The target was an HTH arsR-type domain-containing protein from Cyanobacteriota: MQSISPTIISGFHALSDPLRITILELLREQELCVCELGEALGVTGSKLSFHLKTLKDAGLVRSRQEGRWIYYGLNLAQFVALEQYLSEYRRFSQILPARPCT

The starting antibody Fv, numbered sequentially along each chain, was: VH: QVQLVQSGAEVKKPGASVKVSCKGSGYNFSLGAIHWVRQAPGQRLEWIGEIFPYYEFSYYNQKFKGRVTLTVDISASTAYMELSSLRSEDTAVYYCARLFQNARTGDVSMVWGQGTLVTVSS VL: DVVMTQSPLSLPVTPGEPASISCRSSQSLLNSDGKNFLNWYLQKPGQSPQLLIYGGSNRASGVPDRFSGSGSGTDFTLKISRVEAEDVGVYYCMQELGYTHTFGQGTKVEIK

The two are predicted to dock like this:
Amino acid sequence: MQSISPTIISGFHALSDPLRITILELLREQELCVCELGEALGVTGSKLSFHLKTLKDAGLVRSRQEGRWIYYGLNLAQFVALEQYLSEYRRFSQILPARPCT
Amino acid sequence: QVQLVQSGAEVKKPGASVKVSCKGSGYNFSLGAIHWVRQAPGQRLEWIGEIFPYYEFSYYNQKFKGRVTLTVDISASTAYMELSSLRSEDTAVYYCARLFQNARTGDVSMVWGQGTLVTVSS
Amino acid sequence: DVVMTQSPLSLPVTPGEPASISCRSSQSLLNSDGKNFLNWYLQKPGQSPQLLIYGGSNRASGVPDRFSGSGSGTDFTLKISRVEAEDVGVYYCMQELGYTHTFGQGTKVEIK
Repeated sequence: MQSISPTIISGFHALSDPLRITILELLREQELCVCELGEALGVTGSKLSFHLKTLKDAGLVRSRQEGRWIYYGLNLAQFVALEQYLSEYRRFSQILPARPCT
Repeated sequence: QVQLVQSGAEVKKPGASVKVSCKGSGYNFSLGAIHWVRQAPGQRLEWIGEIFPYYEFSYYNQKFKGRVTLTVDISASTAYMELSSLRSEDTAVYYCARLFQNARTGDVSMVWGQGTLVTVSS
Repeated sequence: DVVMTQSPLSLPVTPGEPASISCRSSQSLLNSDGKNFLNWYLQKPGQSPQLLIYGGSNRASGVPDRFSGSGSGTDFTLKISRVEAEDVGVYYCMQELGYTHTFGQGTKVEIK
């Protein structure tokens, strides 16, 4: 069994922001360069760099350089890790009845 | 041509609310943030907040927390800024703005509305 | 809150001379990718602001090459290599670190 990634907490932290979720949604079916993301979101590359770094450090995206352009894409392995973490709460959980309040 | 056209000047009494409109044309209004900035007479520019029409979410300057609301009407290509509980220090010119980045060339520019004077006086 | 401090606040110039404006932030604006969260704007008399420089050093579209931005972290400089009469107005730096944005006090550039 693979140990839980040390980036589990950073993964959920990175997902807790509406702008970062929007970036991930734009990346669902293709890689995009910083300029394409900036165009879609109407923000500067420096503002995007902050959010893209947060996502990359959390393992949710990866980057590659092709010529002078840097492209970002989803890192699906990290999404699997977060999904597996959540599923462990359901898989072996036994939920006891609440005690009556007094 | 890409334009942001704002509603006309407003005169308000303390305690009232004002709603400034910003109509975009010449581009797909559902893509890209609208920023709001104000300038009191003789003062520096002050950022109020920004709204992303995609999922309609906003970030606000904490100075205005609870008094400012940013909204959009995508079918009308219009963003709105509403400021409530007005005070005399809210007298300012209010601007909307949008950044444009050409994905092919990487060129960056910013389009500003013409400004809306809001005067708060008794 | 990130505090932005400009100097000088008033800058009389002669056309053809260079001009230099400083902007200091209370926190570093440099991210780990080496990009700075710092923009420069010009507001000409009676006009809406216009973007000059973004990311510390990148000229916006249509901005003449006599404008240049430099600096990193907490200290930034806008330079105009040869001032022209049309360059008069108030220059602002702005930080966009995180979710809040803060302008400097402004530097009024005027012809002496």

All structures and binding outcomes described here were computed, not measured.

In the first step, the binder carrying VH F57Y was predicted to bind about as well as the starting design, which remained the current lead. In CDR-H2, VH Phe57 had rested against target Pro18 and Leu19, whereas tyrosine kept only Pro18. VH Phe52 and Tyr59 gained contact with that proline, but VH Glu50 lost its salt bridge to target Lys47, and backbone hydrogen bonds were lost and gained around target Ala40 and Leu41. These changes may have roughly cancelled.

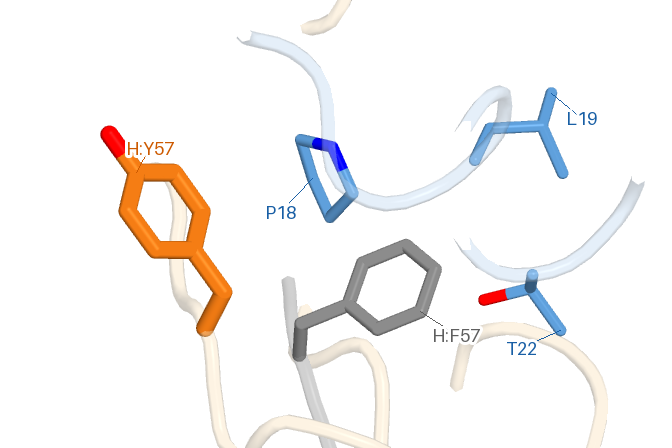
VH F57Y is shown near target Pro18, Leu19 and Thr22, with the old side chain gray, the new one orange and target residues blue. These views use one predicted model apiece and draw its polar contacts as dashes; the text follows the consensus of the predictions, so the two can differ.

The second step gave reason to expect stronger binding from VL Y99N, and this variant became the current lead. In CDR-L3, the tyrosine had hydrogen-bonded to target Asp17 and leaned on target His51. Asparagine instead hydrogen-bonded to the histidine, while VH Tyr59 gained contact with the aspartate. A compact amide may suit this polar patch better than a bulky ring.

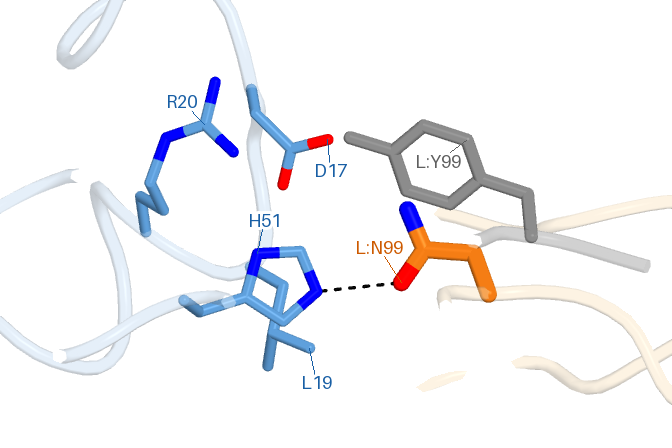
VL Y99N is shown with target Asp17, Leu19, Arg20 and His51.

With VH Q101V added in the third step, predicted binding appeared enhanced, and the substitution was kept. The CDR-H3 glutamine had only grazed the target between Cys35 and Gly45. Valine settled against target Gly38 and Glu39, and VL Glu96 gained a hydrogen bond to target Ser46. Glycine leaves a helix surface exposed, and a short, branched side chain plausibly fitted there better than a long, flexible one.

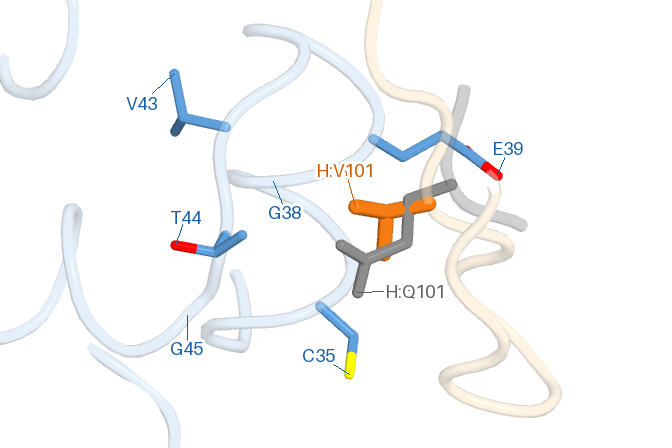
VH Q101V is shown with target Cys35, Gly38, Glu39 and Val43 to Gly45.

The fourth step, VH F57V, seemed to hurt predicted binding badly and was discarded. In the current lead, the phenylalanine spanned target Pro18, Leu19 and Thr22, but valine reached only Pro18. Hydrogen bonds from VH Tyr59 to the target Leu19 backbone and from VL Asn99 to target Asp17 also disappeared. Valine, though hydrophobic, was probably too short to cover this helical face.

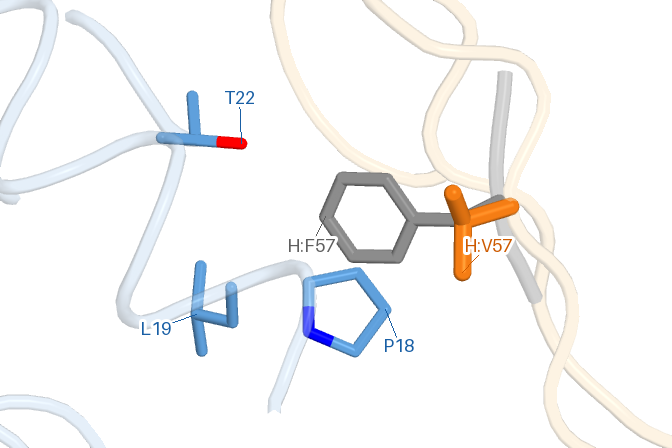
VH F57V is shown with target Pro18, Leu19 and Thr22.

The fifth step, VH F57M, amounted to a large downgrade in predicted binding, so the current lead stood. The variant could not be placed reliably on the target, leaving no new contacts to interpret. Since tyrosine had been tolerated here and valine had not, the position appeared to prefer an aromatic ring.

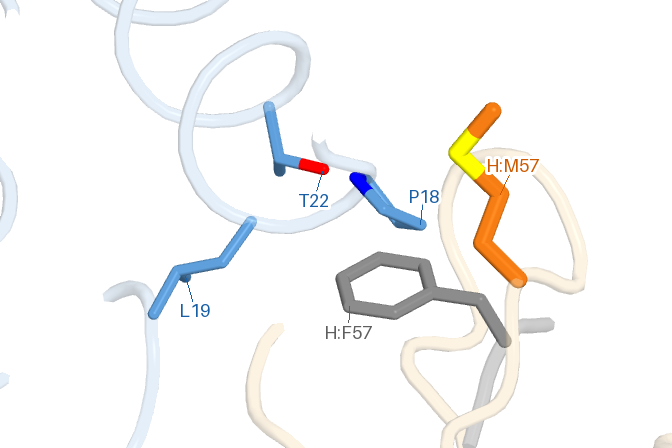
The VH F57M site is shown with target Pro18, Leu19 and Thr22.

In the sixth step, VH L31F + VH R104E + VL L97I + VL H101D made modelled binding weaker, and none was kept. VL His101 had hydrogen-bonded to target Lys47 and lain against it, whereas aspartate formed a salt bridge. VH residue 31 only brushed target Ala40 in either form, VH residue 104 lost a faint contact with target Trp69, and VL residue 97 had no consistent partner before or after. Contact with target Thr22 passed from VH Tyr54 to VH Tyr55. The contacts did not explain the decline, and no single substitution could be blamed.

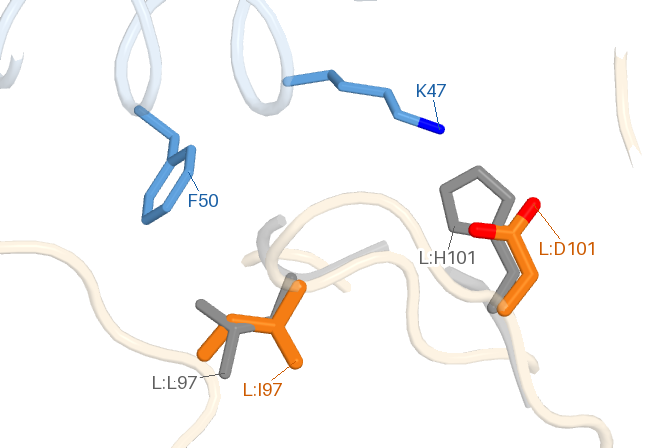
VL H101D + VL L97I is shown with target Lys47 and Phe50.

Carrying VH F52S in the seventh step, the binder was predicted to be severely impaired relative to the current lead, which was retained. This CDR-H2 phenylalanine had bridged target Leu19, Leu41 and Val43. No dependable bound arrangement emerged with serine, but so small and polar a residue would presumably leave that hydrophobic cluster uncovered.

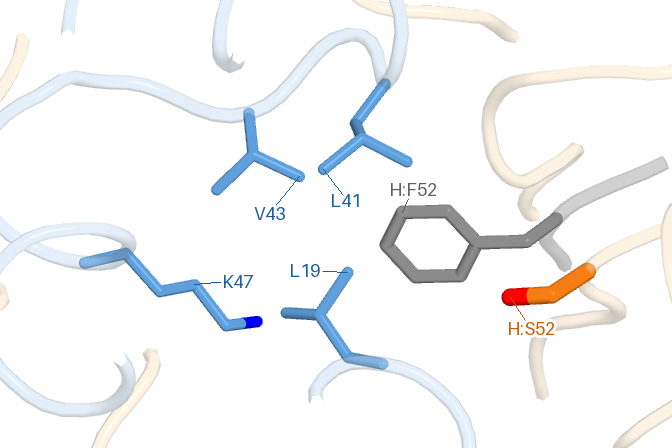
The VH F52S site is shown with target Leu19, Leu41, Val43 and Lys47.

In the eighth step, there was reason to expect that VH A103V made binding neither stronger nor weaker, so alanine stayed. Both residues, in CDR-H3, touched target Glu36 and Glu39. The variant lost this position's backbone hydrogen bond to target Glu39 and the contact of VH Phe57 with target Thr22. Perhaps in compensation, VH Arg98 gained a salt bridge and a hydrogen bond to target Glu39.

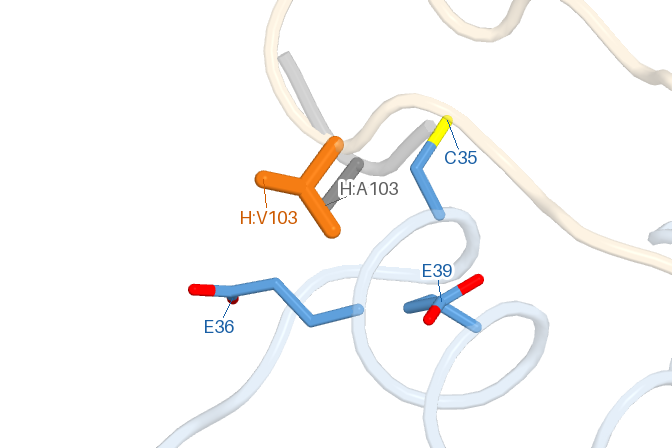
VH A103V is shown with target Cys35, Glu36 and Glu39.

In the presence of VL E96N, the ninth step, computed binding appeared greatly diminished, and the substitution was dropped. The CDR-L3 glutamate had hydrogen-bonded to target Thr44 and Ser46. Asparagine is shorter and uncharged, so reach or charge may have mattered, although the variant's placement was too uncertain to tell.

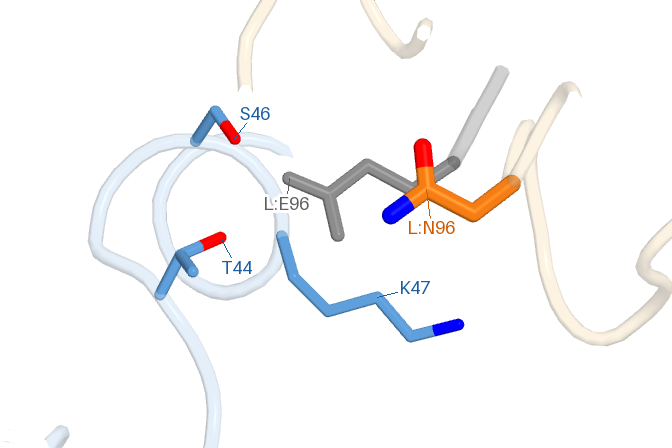
The VL E96N site is shown with target Thr44, Ser46 and Lys47.

The tenth step, VH Y54Q + VH F57M + VH A103N + VL N31R, seemed to do great harm to predicted binding and was not carried forward. Beforehand, VH Tyr54 and Phe57 had together covered target Pro18, Leu19 and Thr22, VH Ala103 had met target Glu36 and Glu39, and VL Asn31 had skimmed target Ser49. No trustworthy complex was obtained afterwards. VH F57M had fared very poorly alone and could have sufficed, leaving the effects of the others unknown.

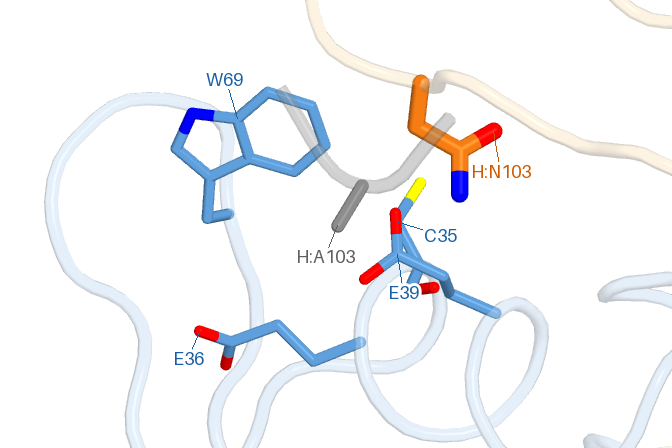
VH A103N, laid onto the earlier design's pose, is shown with target Cys35, Glu36, Glu39 and Trp69.

The eleventh step, VH F52M, was best read as a major downgrade in expected binding, and phenylalanine stayed. Methionine touched target Pro18 and Leu19 but gave up the ring's contacts with target Leu41 and Val43. The backbone hydrogen bond between VH Ala33 and target Leu41 also vanished. Together with the serine result, this suggested that the cluster needed a broad, rigid ring as well as hydrophobicity.

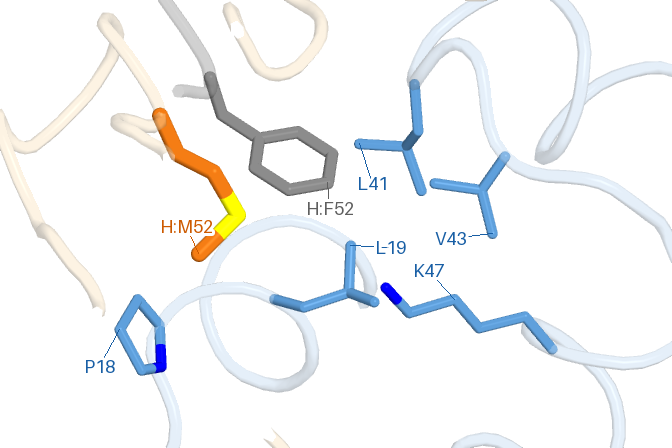
VH F52M is shown with target Pro18, Leu19, Leu41, Val43 and Lys47.

In the twelfth step, VH Y55R + VH L99I + VL K35N + VL H101E made predicted binding stronger, and all four entered the current lead. VH Arg55 and VL Glu101 formed salt bridges with target Glu25 and Lys47, respectively, replacing hydrogen bonds and close packing. VH Ile99 kept leucine's contacts with target Gly42, Val43 and Thr44, while VL Asn35 sat against target Ser46, which lysine had scarcely reached. VL Glu96 traded its hydrogen bonds for contact with target Lys47, so those bonds were apparently dispensable here. Better charge pairing was a plausible contributor, but no substitution was tested alone, and a similar bridge to the lysine had accompanied a decline in step six.

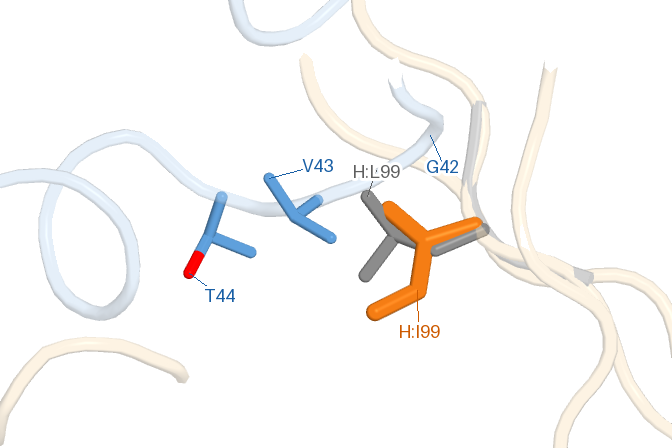
VH L99I is shown with target Gly42, Val43 and Thr44.

Carrying VH R55L + VH I99L + VH V101R + VL N99Y in the thirteenth step, the binder was predicted to bind far more weakly than the current lead and was set aside. VH Leu55 touched target Ile21 in place of the salt bridge to target Glu25, and VH Leu99 lost target Thr44. VH Arg101 added target Glu39 to valine's contacts, while VL Tyr99 lay against target His51 without hydrogen-bonding to it. Losing the salt bridge and reversing step two may both have cost binding, but their effects could not be separated from the rest.

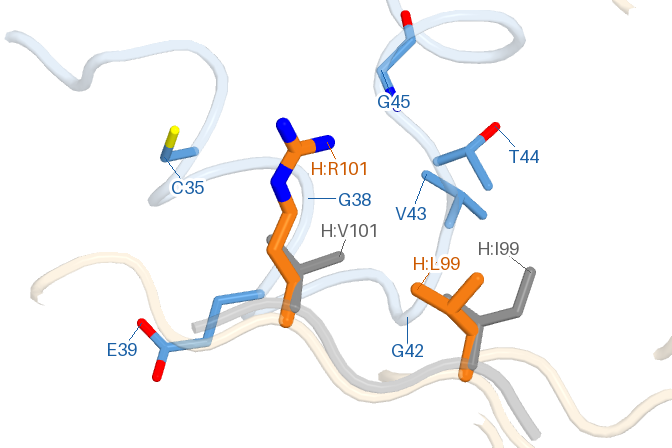
VH V101R + VH I99L is shown with target Cys35, Gly38, Glu39 and Gly42 to Gly45.

The fourteenth step gave reason to expect weaker binding from VH V101N, so valine was retained. It had nestled against target Cys35 and Gly38. Asparagine met target Gly38 and Glu39 and hydrogen-bonded to the target Val43 backbone. That bond may not have repaid the cost of stripping water from an amide, consistent with valine's earlier advantage over glutamine.

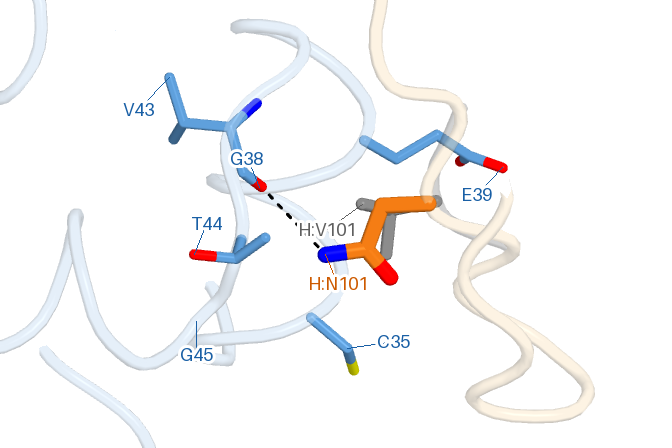
VH V101N is shown with target Cys35, Gly38, Glu39 and Val43 to Gly45.

In the presence of VH I99S, the fifteenth step, modelled binding appeared diminished, and the current lead stood. The CDR-H3 isoleucine had covered the target loop at Gly42, Val43 and Thr44, whereas serine merely grazed the glycine. VL Glu96 regained its hydrogen bonds to target Thr44 and Ser46, but these apparently could not offset the lost nonpolar contact.

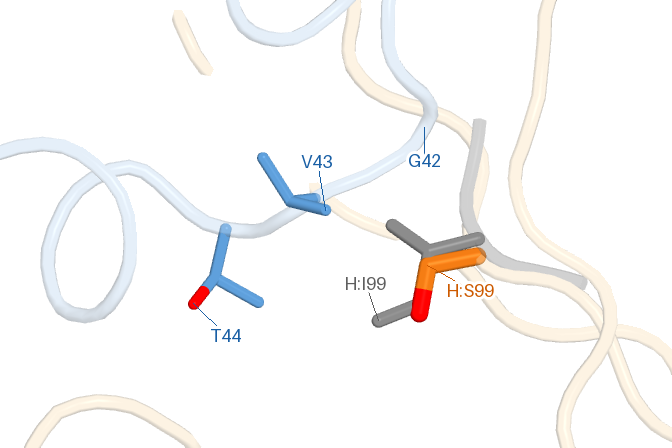
VH I99S is shown with target Gly42, Val43 and Thr44.

The best design overall came from step twelve and carried VH Y55R + VH L99I + VH Q101V + VL K35N + VL Y99N + VL H101E. It was predicted to bind far better than the starting design, with moderate confidence in the modelled interface.

Its sequence was: VH: QVQLVQSGAEVKKPGASVKVSCKGSGYNFSLGAIHWVRQAPGQRLEWIGEIFPYREFSYYNQKFKGRVTLTVDISASTAYMELSSLRSEDTAVYYCARIFVNARTGDVSMVWGQGTLVTVSS VL: DVVMTQSPLSLPVTPGEPASISCRSSQSLLNSDGNNFLNWYLQKPGQSPQLLIYGGSNRASGVPDRFSGSGSGTDFTLKISRVEAEDVGVYYCMQELGNTETFGQGTKVEIK

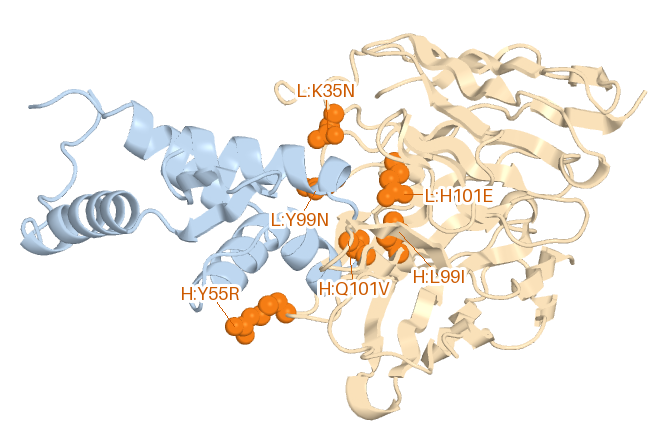
The whole final complex is shown with the target pale blue, the binder pale orange and side chains that differ from the start as orange spheres.

For this target, the predictions favored an aromatic core, with VH Phe52 across target Leu19, Leu41 and Val43, and phenylalanine or tyrosine at VH 57 beside target Pro18. They also favored branched nonpolar residues in CDR-H3: isoleucine, or possibly leucine, at VH 99 over the target's Gly42 to Thr44 loop, and valine at VH 101 against target Gly38. Among polar positions, they preferred VL Asn99 by target Asp17 and His51, and VL Glu96 near target Ser46 and Lys47. Pairing VH Arg55 with target Glu25 and VL Glu101 with target Lys47 was supported only as part of a combined change. They disfavored replacing the core rings with small or flexible side chains, putting polar residues at VH 99 or 101, and exchanging VL Glu96 for a shorter, neutral amide.